# Mutations at the interface of an antibody Fv and bovine uteroglobin

The target is uteroglobin from Bos taurus, a small secreted protein. Its site is mostly helical and joins a stretch near the N terminus with another near the C terminus.

Target sequence: EVCPSLLYVLGNLIAGTPSSFEATLEPFSPDEDMKEATSQLKTLVDTLSPKAKDSMLELMMKIIQSPECA

Starting Fv: VH: QVQLQQSGPRLVRPSQTLSLTCAISGDSISKSYAAWSWIRQSPSRGLEWLGRTLYFRSWYNDYAVSVKSRITVNPDTSRNQFTLQLNSVTPEDTALYYCARGLENKLVIFNGAIAYWGQGTLVTVSS VL: QSALTQPASVSGSPGQSITISCTGTSSNIGGYDIVNWYQQHPDKAPKVLLYEVNKRPSGVSSRFSGSKSGNTASLTISGLQAEDQADYHCSSLEDIPNWVFGGGTKLTVL

Folding the sequences together gives this model.
Amino acid sequence: EVCPSLLYVLGNLIAGTPSSFEATLEPFSPDEDMKEATSQLKTLVDTLSPKAKDSMLELMMKIIQSPECA
Amino acid sequence: QVQLQQSGPRLVRPSQTLSLTCAISGDSISKSYAAWSWIRQSPSRGLEWLGRTLYFRSWYNDYAVSVKSRITVNPDTSRNQFTLQLNSVTPEDTALYYCARGLENKLVIFNGAIAYWGQGTLVTVSS
Amino acid sequence: QSALTQPASVSGSPGQSITISCTGTSSNIGGYDIVNWYQQHPDKAPKVLLYEVNKRPSGVSSRFSGSKSGNTASLTISGLQAEDQADYHCSSLEDIPNWVFGGGTKLTVL
């Protein structure tokens, strides 16, 4: 069963701003190494093409709609 | 500019199906990242989001848990409109029904902000 | 009962600032930065004022501002004007993809 907060974090990783993504992590009190790692990941994801990001967002919708997650 | 025009009957008998149509002008129902929703308002329960349809490379529908077993929202791309069907209505379904279009957002999964509202249709469910 | 709690009414005088609260839980307002505010004049459909806690759509006055702390979101209206007299509704994401509303607040401008 997927935690709703994880979906929100992933959505903001793909299509959010760096600041909106960072805000999704704050409730989990990340330490400095975790913040640095996720910041590096955000930078890499932000280099993806718009088509790639849209494809990832649609896949998220399919997963949420699937029988496994319904 | 986007405009939403509602149509449908204002009186429905208990146990029947409530059907409403929302015609869209100034925008395409197939516009990516925008959701097309139904929301109702009553004095006892205030505003309630009921469900939506959205196009994001394909069509997706989401429904409020409270009505999920009875509701269908369908897009009609050829007429640029979408419909609400709510089955097995009771007097508790009496409300002012709005169709609505959300703000464009790539995070449409989470964002439910409504930018445009139809004129509202008061539907009474009684014998 | 509404999932989000708002005061039934608030009042203020022209030129004052007022704040309308919207209290939920950690599963809605506390969990997501998805808080929307709507203004509704009598016999009219609601109009969006704010989305994502504090963002204003084009055409909405900067007199409207939003914030949240913990499980409570707030709408602040500065420089209150007679035309601000209306009902105000908050909404939030509860479960994906479910959205909930507050019961509404009637603002009277005296």
């Amino acid at each position: 069963e997927v935690c709703p907060s994880l979906l929100y974090v992933l959505g903001n990783l793909i299509a959010g701003t760096p600041s909106s993504f960072e805000a999704t992590l704050e409730p989990f009190s990340p330490d400095e190494d975790m913040k640095e790692a996720t910041s590096q990941l955000k930078t890499l994801v932000d280099t993806l093409s718009p088509k790639a990001k849209d494809s990832m967002l649609e896949l998220m919708m399919k997963i949420i709609q699937s029988p496994e997650c319904a | 500019q986007v405009q939403l025009q509602q149509s449908g009957p204002r009186l429905v008998r208990p146990s029947q199906t409530l059907s409403l149509t929302c015609a869209i002008s100034g925008d395409s129902i197939s516009k990516s990242y925008a959701a097309w929703s139904w929301i109702r308002q009553s004095p006892s329960r205030g505003l309630e989001w009921l469900g939506r349809t959205l196009y994001f490379r394909s069509w997706y529908n989401d429904y409020a848990v409270s009505v999920k077993s009875r509701i269908t929202v369908n897009p009609d791309t050829s007429r640029n409109q979408f419909t609400l069907q709510l089955n097995s209505v009771t007097p508790e379904d009496t409300a002012l029904y709005y169709c609505a279009r959300g703000l464009e957002n790539k995070l449409v999964i989470f964002n439910g902000a409504i930018a445009y509202w139809g004129q509202g249709t008061l539907v009474t469910v009684s014998s | 009962q509404s999932a989000l709690t708002q005061p039934a009414s608030v009042s203020g005088s022209p030129g004052q600032s007022i704040t309308i609260s919207c209290t939920g839980t950690s599963s809605n307002i506390g969990g997501y930065d998805i808080v929307n505010w709507y203004q509704q004049h009598p016999d009219k459909a609601p109009k969006v004022l704010l989305y994502e806690v504090n963002k204003r759509p084009s055409g909405v006055s900067s007199r409207f501002s939003g914030s949240k702390s913990g499980n409570t979101a707030s709408l602040t209206i500065s420089g209150l004007q007679a035309e601000d007299q209306a009902d105000y509704h908050c909404s939030s994401l509860e479960d994906i993809p479910n959205w909930v509303f507050g019961g509404g607040t009637k603002l009277t401008v005296l």

Binder residues are marked HC (heavy chain) or LC (light chain), and numbering runs sequentially along each chain. All structures and effects on binding are computed, not measured. Each variant is built on the current lead and compared with it, and its mutations are carried forward only where stated.

## The HC loops

The first variant changes L to Y at HC position 54, in CDR-H2, and predicted binding stays about the same. Tyrosine keeps leucine's contact with target M61 and adds a hydrogen bond to Q65. However, HC Y60 and N61 lose their contacts with that glutamine, which may cancel the gain.

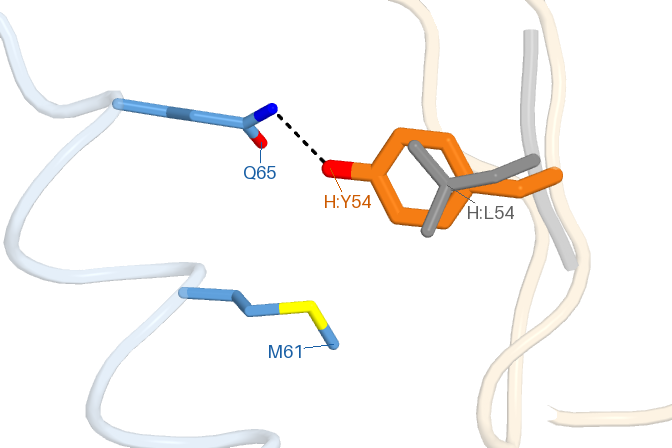
L to Y at HC position 54 beside target M61 and Q65, with the old side chain gray, the new one orange and target residues blue. Here and below, any dashes link polar atoms that lie close in one sampled model; only those that persist from model to model count as bonds in the text.

F to W at HC position 56 also leaves predicted binding level. The larger ring still covers target D54, L57 and M61 and now reaches E58. Neighboring HC R57 and S58 each lose a hydrogen bond, suggesting a trade of polar contacts for packing.

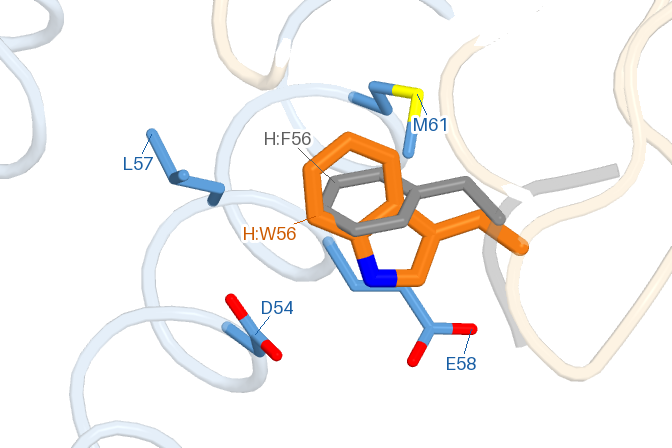
F to W at HC position 56, with target D54, L57, E58 and M61.

In CDR-H3, L to T at HC position 107 is predicted to bind about as well as the current lead. Leucine lies across target G11, N12 and A15, whereas the shorter threonine retains only A15. The wider contact appears dispensable.

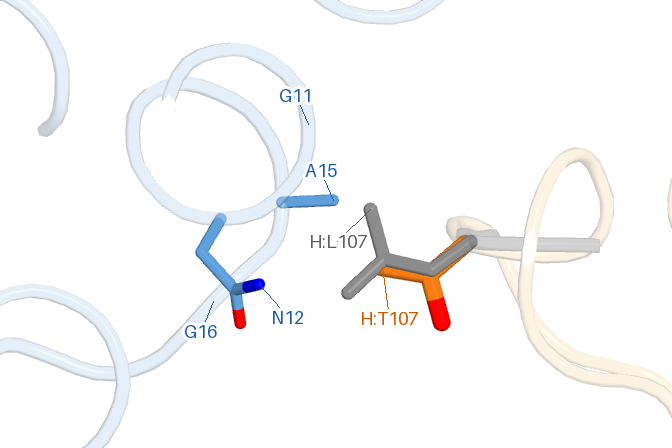
L to T at HC position 107, with target G11, N12, A15 and G16.

The variant with I to M at HC position 109 is predicted to bind better and becomes the current lead. Isoleucine meets target M60, M61 and I64, while methionine keeps only I64. A flexible, unbranched chain may settle more easily in this setting, but the contacts do not explain the gain.

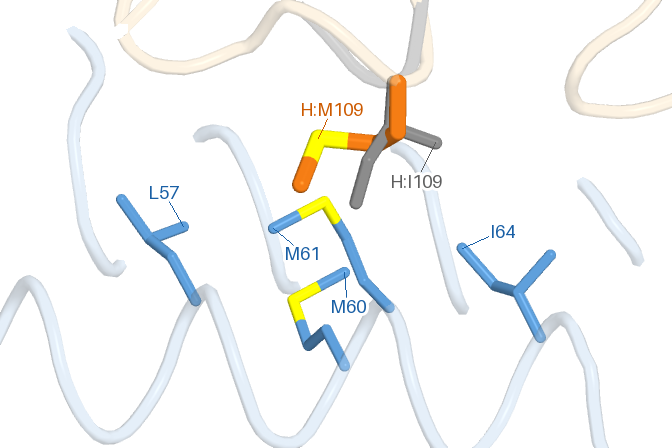
I to M at HC position 109, with target L57, M60, M61 and I64.

K to P at HC position 106 makes little difference to predicted binding. Lysine forms a salt bridge with target D54 and rests against A15 and L57; proline keeps only the A15 contact. This charge pair seems to contribute little overall.

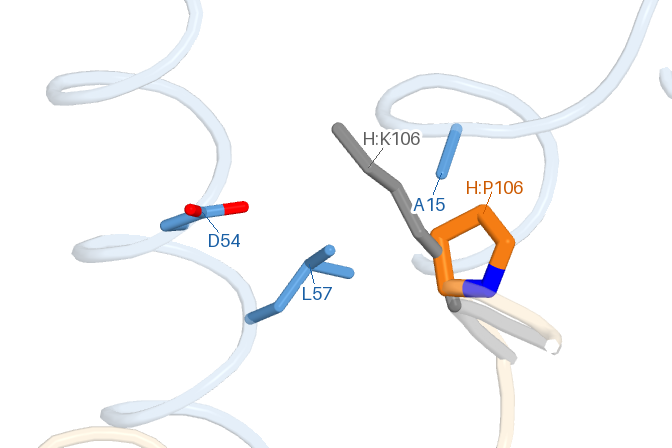
K to P at HC position 106, with target A15, D54 and L57.

Combining Y to D at HC position 60, M to V at HC position 109 and F to W at HC position 110 makes predicted binding far worse. Beforehand, the tyrosine engages target E58, M61 and K62, the methionine I64, and the phenylalanine L7, Y8, G11 and M60. The variant cannot be placed reliably on the target, so its contacts are unknown. Repulsion between aspartate and target E58, or crowding by tryptophan, is plausible, but no single mutation can be blamed.

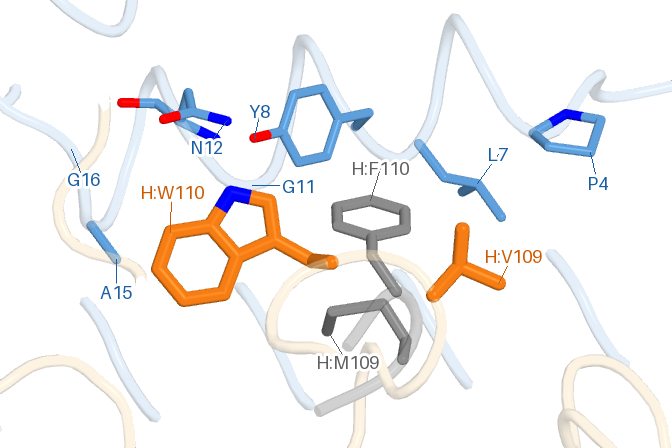
F to W at HC position 110 and M to V at HC position 109, with target residues including L7, Y8 and G11.

## CDR-L3 and CDR-H3

With I to Y at LC position 96, in CDR-L3, the Fv is predicted to bind better, and the mutation is carried forward. Tyrosine keeps isoleucine's contacts with target P4 and I64 but gives up L7, while HC M109 gains target L7 and M60. The flat ring may suit this nonpolar patch and help the neighboring loop settle.

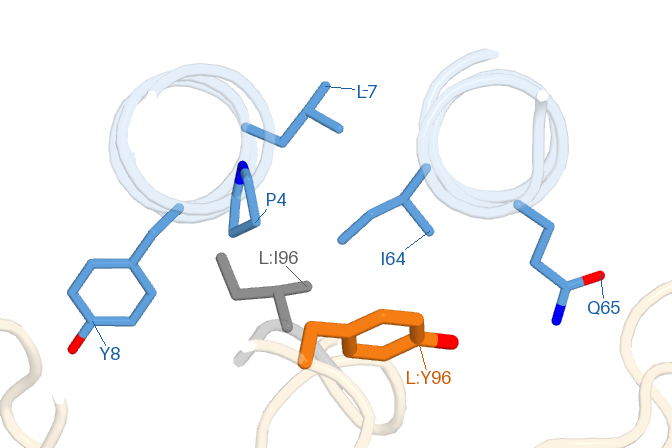
I to Y at LC position 96, with target P4, L7, Y8, I64 and Q65.

Repeated on this lead, K to P at HC position 106 again leaves predicted binding essentially unchanged. The salt bridge to target D54 disappears, and proline only grazes A15 and L57, further suggesting that the lysine is replaceable.

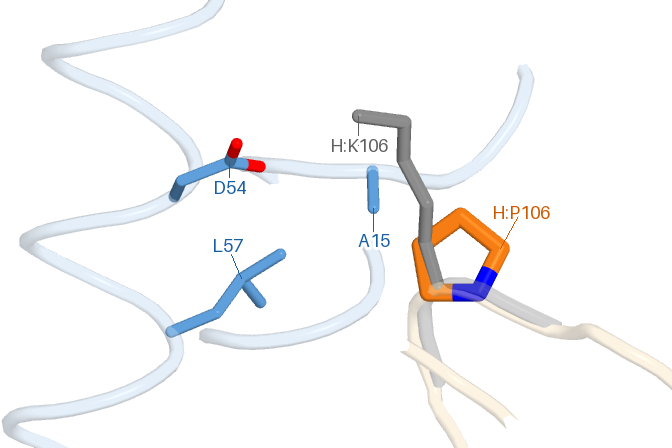
K to P at HC position 106, near target A15, D54 and L57.

Y to R at LC position 96 is predicted to bind worse. Arginine leaves target I64 and scarcely reaches P4, although LC D95 gains a hydrogen bond to the backbone of target E1. A flexible, charged side chain probably covers the nonpolar patch less well than a ring.

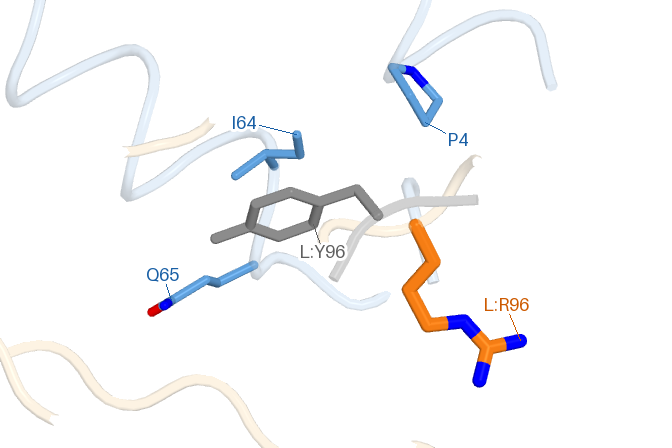
Y to R at LC position 96, with target P4, I64 and Q65.

## Around target D54 and Y8

Together, S to K at HC position 32, K to P at HC position 106 and I to V at LC position 34 give slightly better predicted binding, and all three enter the current lead. In CDR-H1, where serine has no stable contact, the new lysine takes over the salt bridge to target D54 that HC position 106 gives up. In CDR-L1, the smaller valine loosens the contact with target Y8. Relocating the charge may help, but neither the lysine nor the valine is tested alone.

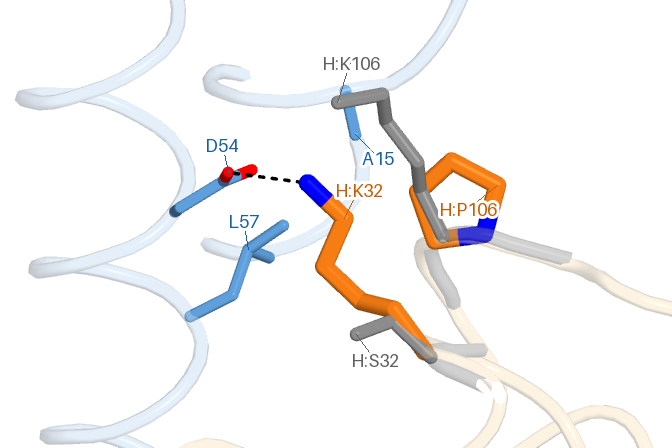
K to P at HC position 106 and S to K at HC position 32, with target A15, D54 and L57.

Predicted binding holds steady with R to Y at HC position 57. Arginine's salt bridge to target E58 gives way to a hydrogen bond with D54, and the ring lies against both acids. The two arrangements appear comparable.

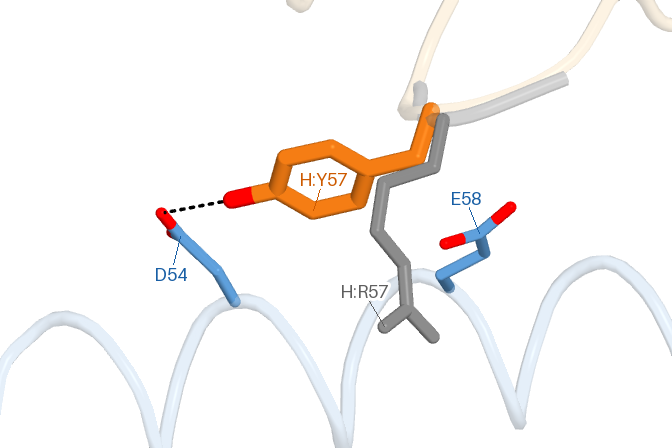
R to Y at HC position 57, with target D54 and E58.

## Around target P4, Y8 and I64

Reverting Y to I at LC position 96 worsens predicted binding. Both side chains contact target P4 and I64, so the partners alone do not explain the difference. The result agrees with the earlier forward mutation and suggests that shape matters as well as hydrophobicity.

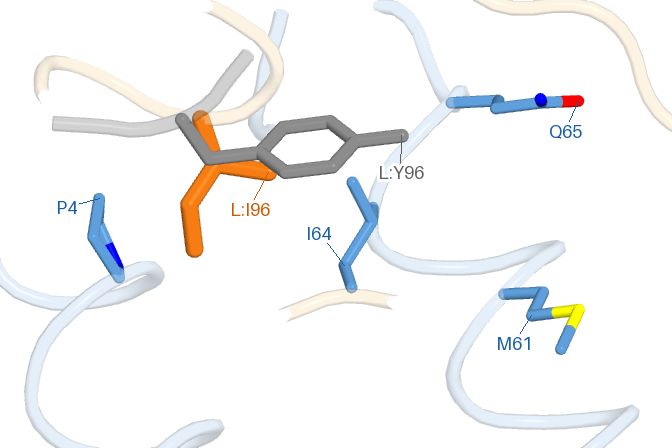
Y to I at LC position 96, with target P4, M61, I64 and Q65.

A variant with G to A at HC position 102, D to N at LC position 33 and P to L at LC position 97 is predicted to bind much like the current lead. HC position 102 has no lasting target contact either way. LC position 33 keeps its hydrogen bond to target Y8, which uses the binder's backbone. The leucine newly reaches target M61 and I64, but HC M109 loses its hold on the latter, so packing may simply be redistributed.

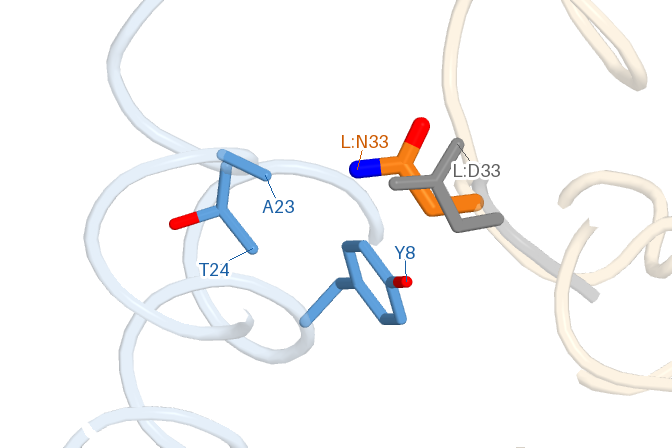
D to N at LC position 33, with target Y8, A23 and T24.

M to Y at HC position 109 is predicted to bind worse. Tyrosine retains target M60 and M61 and adds L57, including a hydrogen bond to its backbone, but loses I64. A rigid ring with a polar tip may fit this hydrophobic surface poorly despite the added bond.

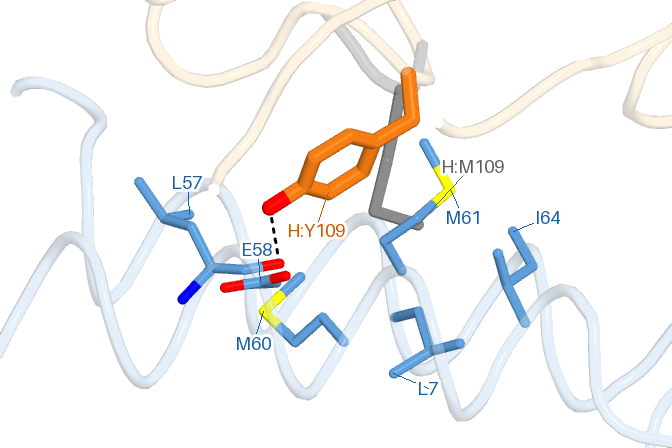
M to Y at HC position 109, with target residues including L57, M60, M61 and I64.

D to N at LC position 33, Y to N at LC position 96 and P to L at LC position 97 jointly leave predicted binding about the same. The backbone hydrogen bond to target Y8 persists. LC N96 makes no consistent contact, while LC L97 takes over target P4 and I64, possibly standing in for the lost ring.

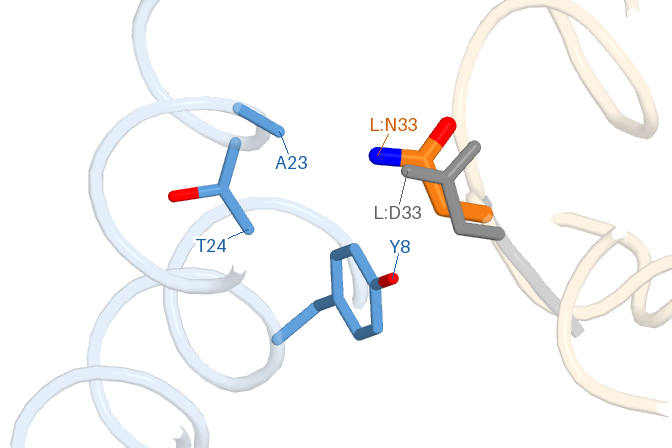
D to N at LC position 33, near target Y8, A23 and T24.

Y to H at LC position 96 has no clear effect on predicted binding. Histidine contacts target E1 in place of P4 and I64. Its aromatic character may matter, although the contacts do not show why leaving the patch is tolerated here.

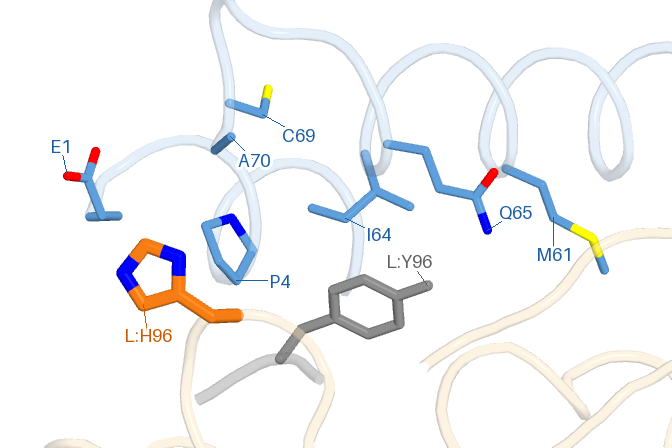
Y to H at LC position 96, with target residues including E1, P4 and I64.

On its own, Y to N at LC position 96 is predicted to bind worse. The small amide loses target I64 and only brushes P4. This suggests that LC N33 and L97 compensate in the earlier combination, with the leucine the likelier contributor given its contacts.

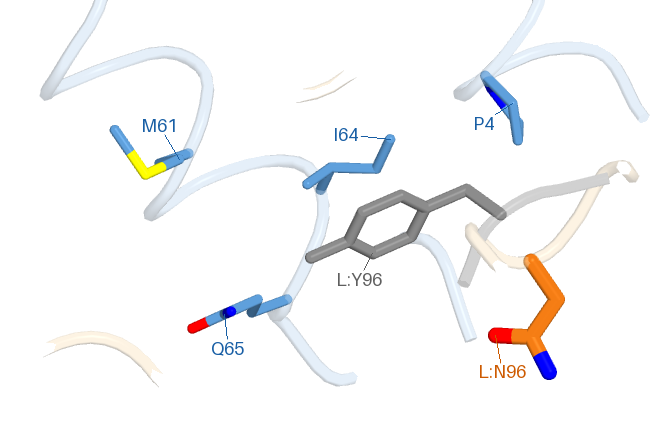
Y to N at LC position 96, with target P4, M61, I64 and Q65.

Reverting M to I at HC position 109 leaves predicted binding about level. Both residues lie against target M60, M61 and I64. Methionine's earlier advantage therefore seems to depend on the surrounding sequence.

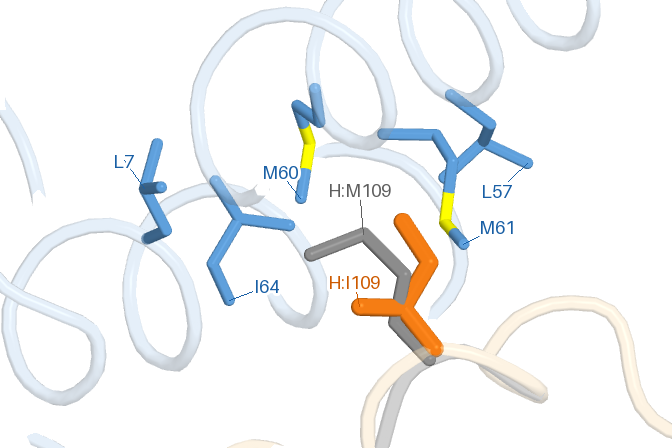
M to I at HC position 109, with target L7, L57, M60, M61 and I64.

## The whole interface

The best design overall carries HC K32, P106 and M109 with LC V34 and Y96. It is predicted to bind far better than the starting Fv, with moderate confidence in the modelled interface.

Final Fv: VH: QVQLQQSGPRLVRPSQTLSLTCAISGDSISKKYAAWSWIRQSPSRGLEWLGRTLYFRSWYNDYAVSVKSRITVNPDTSRNQFTLQLNSVTPEDTALYYCARGLENPLVMFNGAIAYWGQGTLVTVSS VL: QSALTQPASVSGSPGQSITISCTGTSSNIGGYDVVNWYQQHPDKAPKVLLYEVNKRPSGVSSRFSGSKSGNTASLTISGLQAEDQADYHCSSLEDYPNWVFGGGTKLTVL

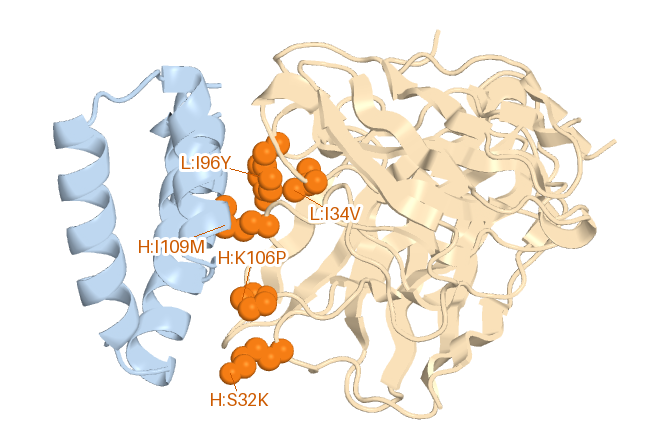
The final complex, with the target pale blue, the binder pale orange and side chains that differ from the start as orange spheres.

The predictions favor a binder that covers the target's nonpolar surface and offers polar partners to the acids beside it. At HC position 109, they favor methionine or isoleucine against target M60, M61 and I64. At LC position 96, they favor a ring: tyrosine spans target P4 and I64, and histidine does about as well. Lysine at HC position 32 pairs with target D54, although its support comes only from a slight gain shared with other mutations. HC position 57 accepts arginine or tyrosine beside target E58.

HC Y60, against target E58, M61 and K62, and HC F110, against target L7 and Y8, also carry the interface, though neither is varied alone. The predictions argue against changing both together with HC M109, against tyrosine at HC position 109, and against arginine, isoleucine or an uncompensated asparagine at LC position 96.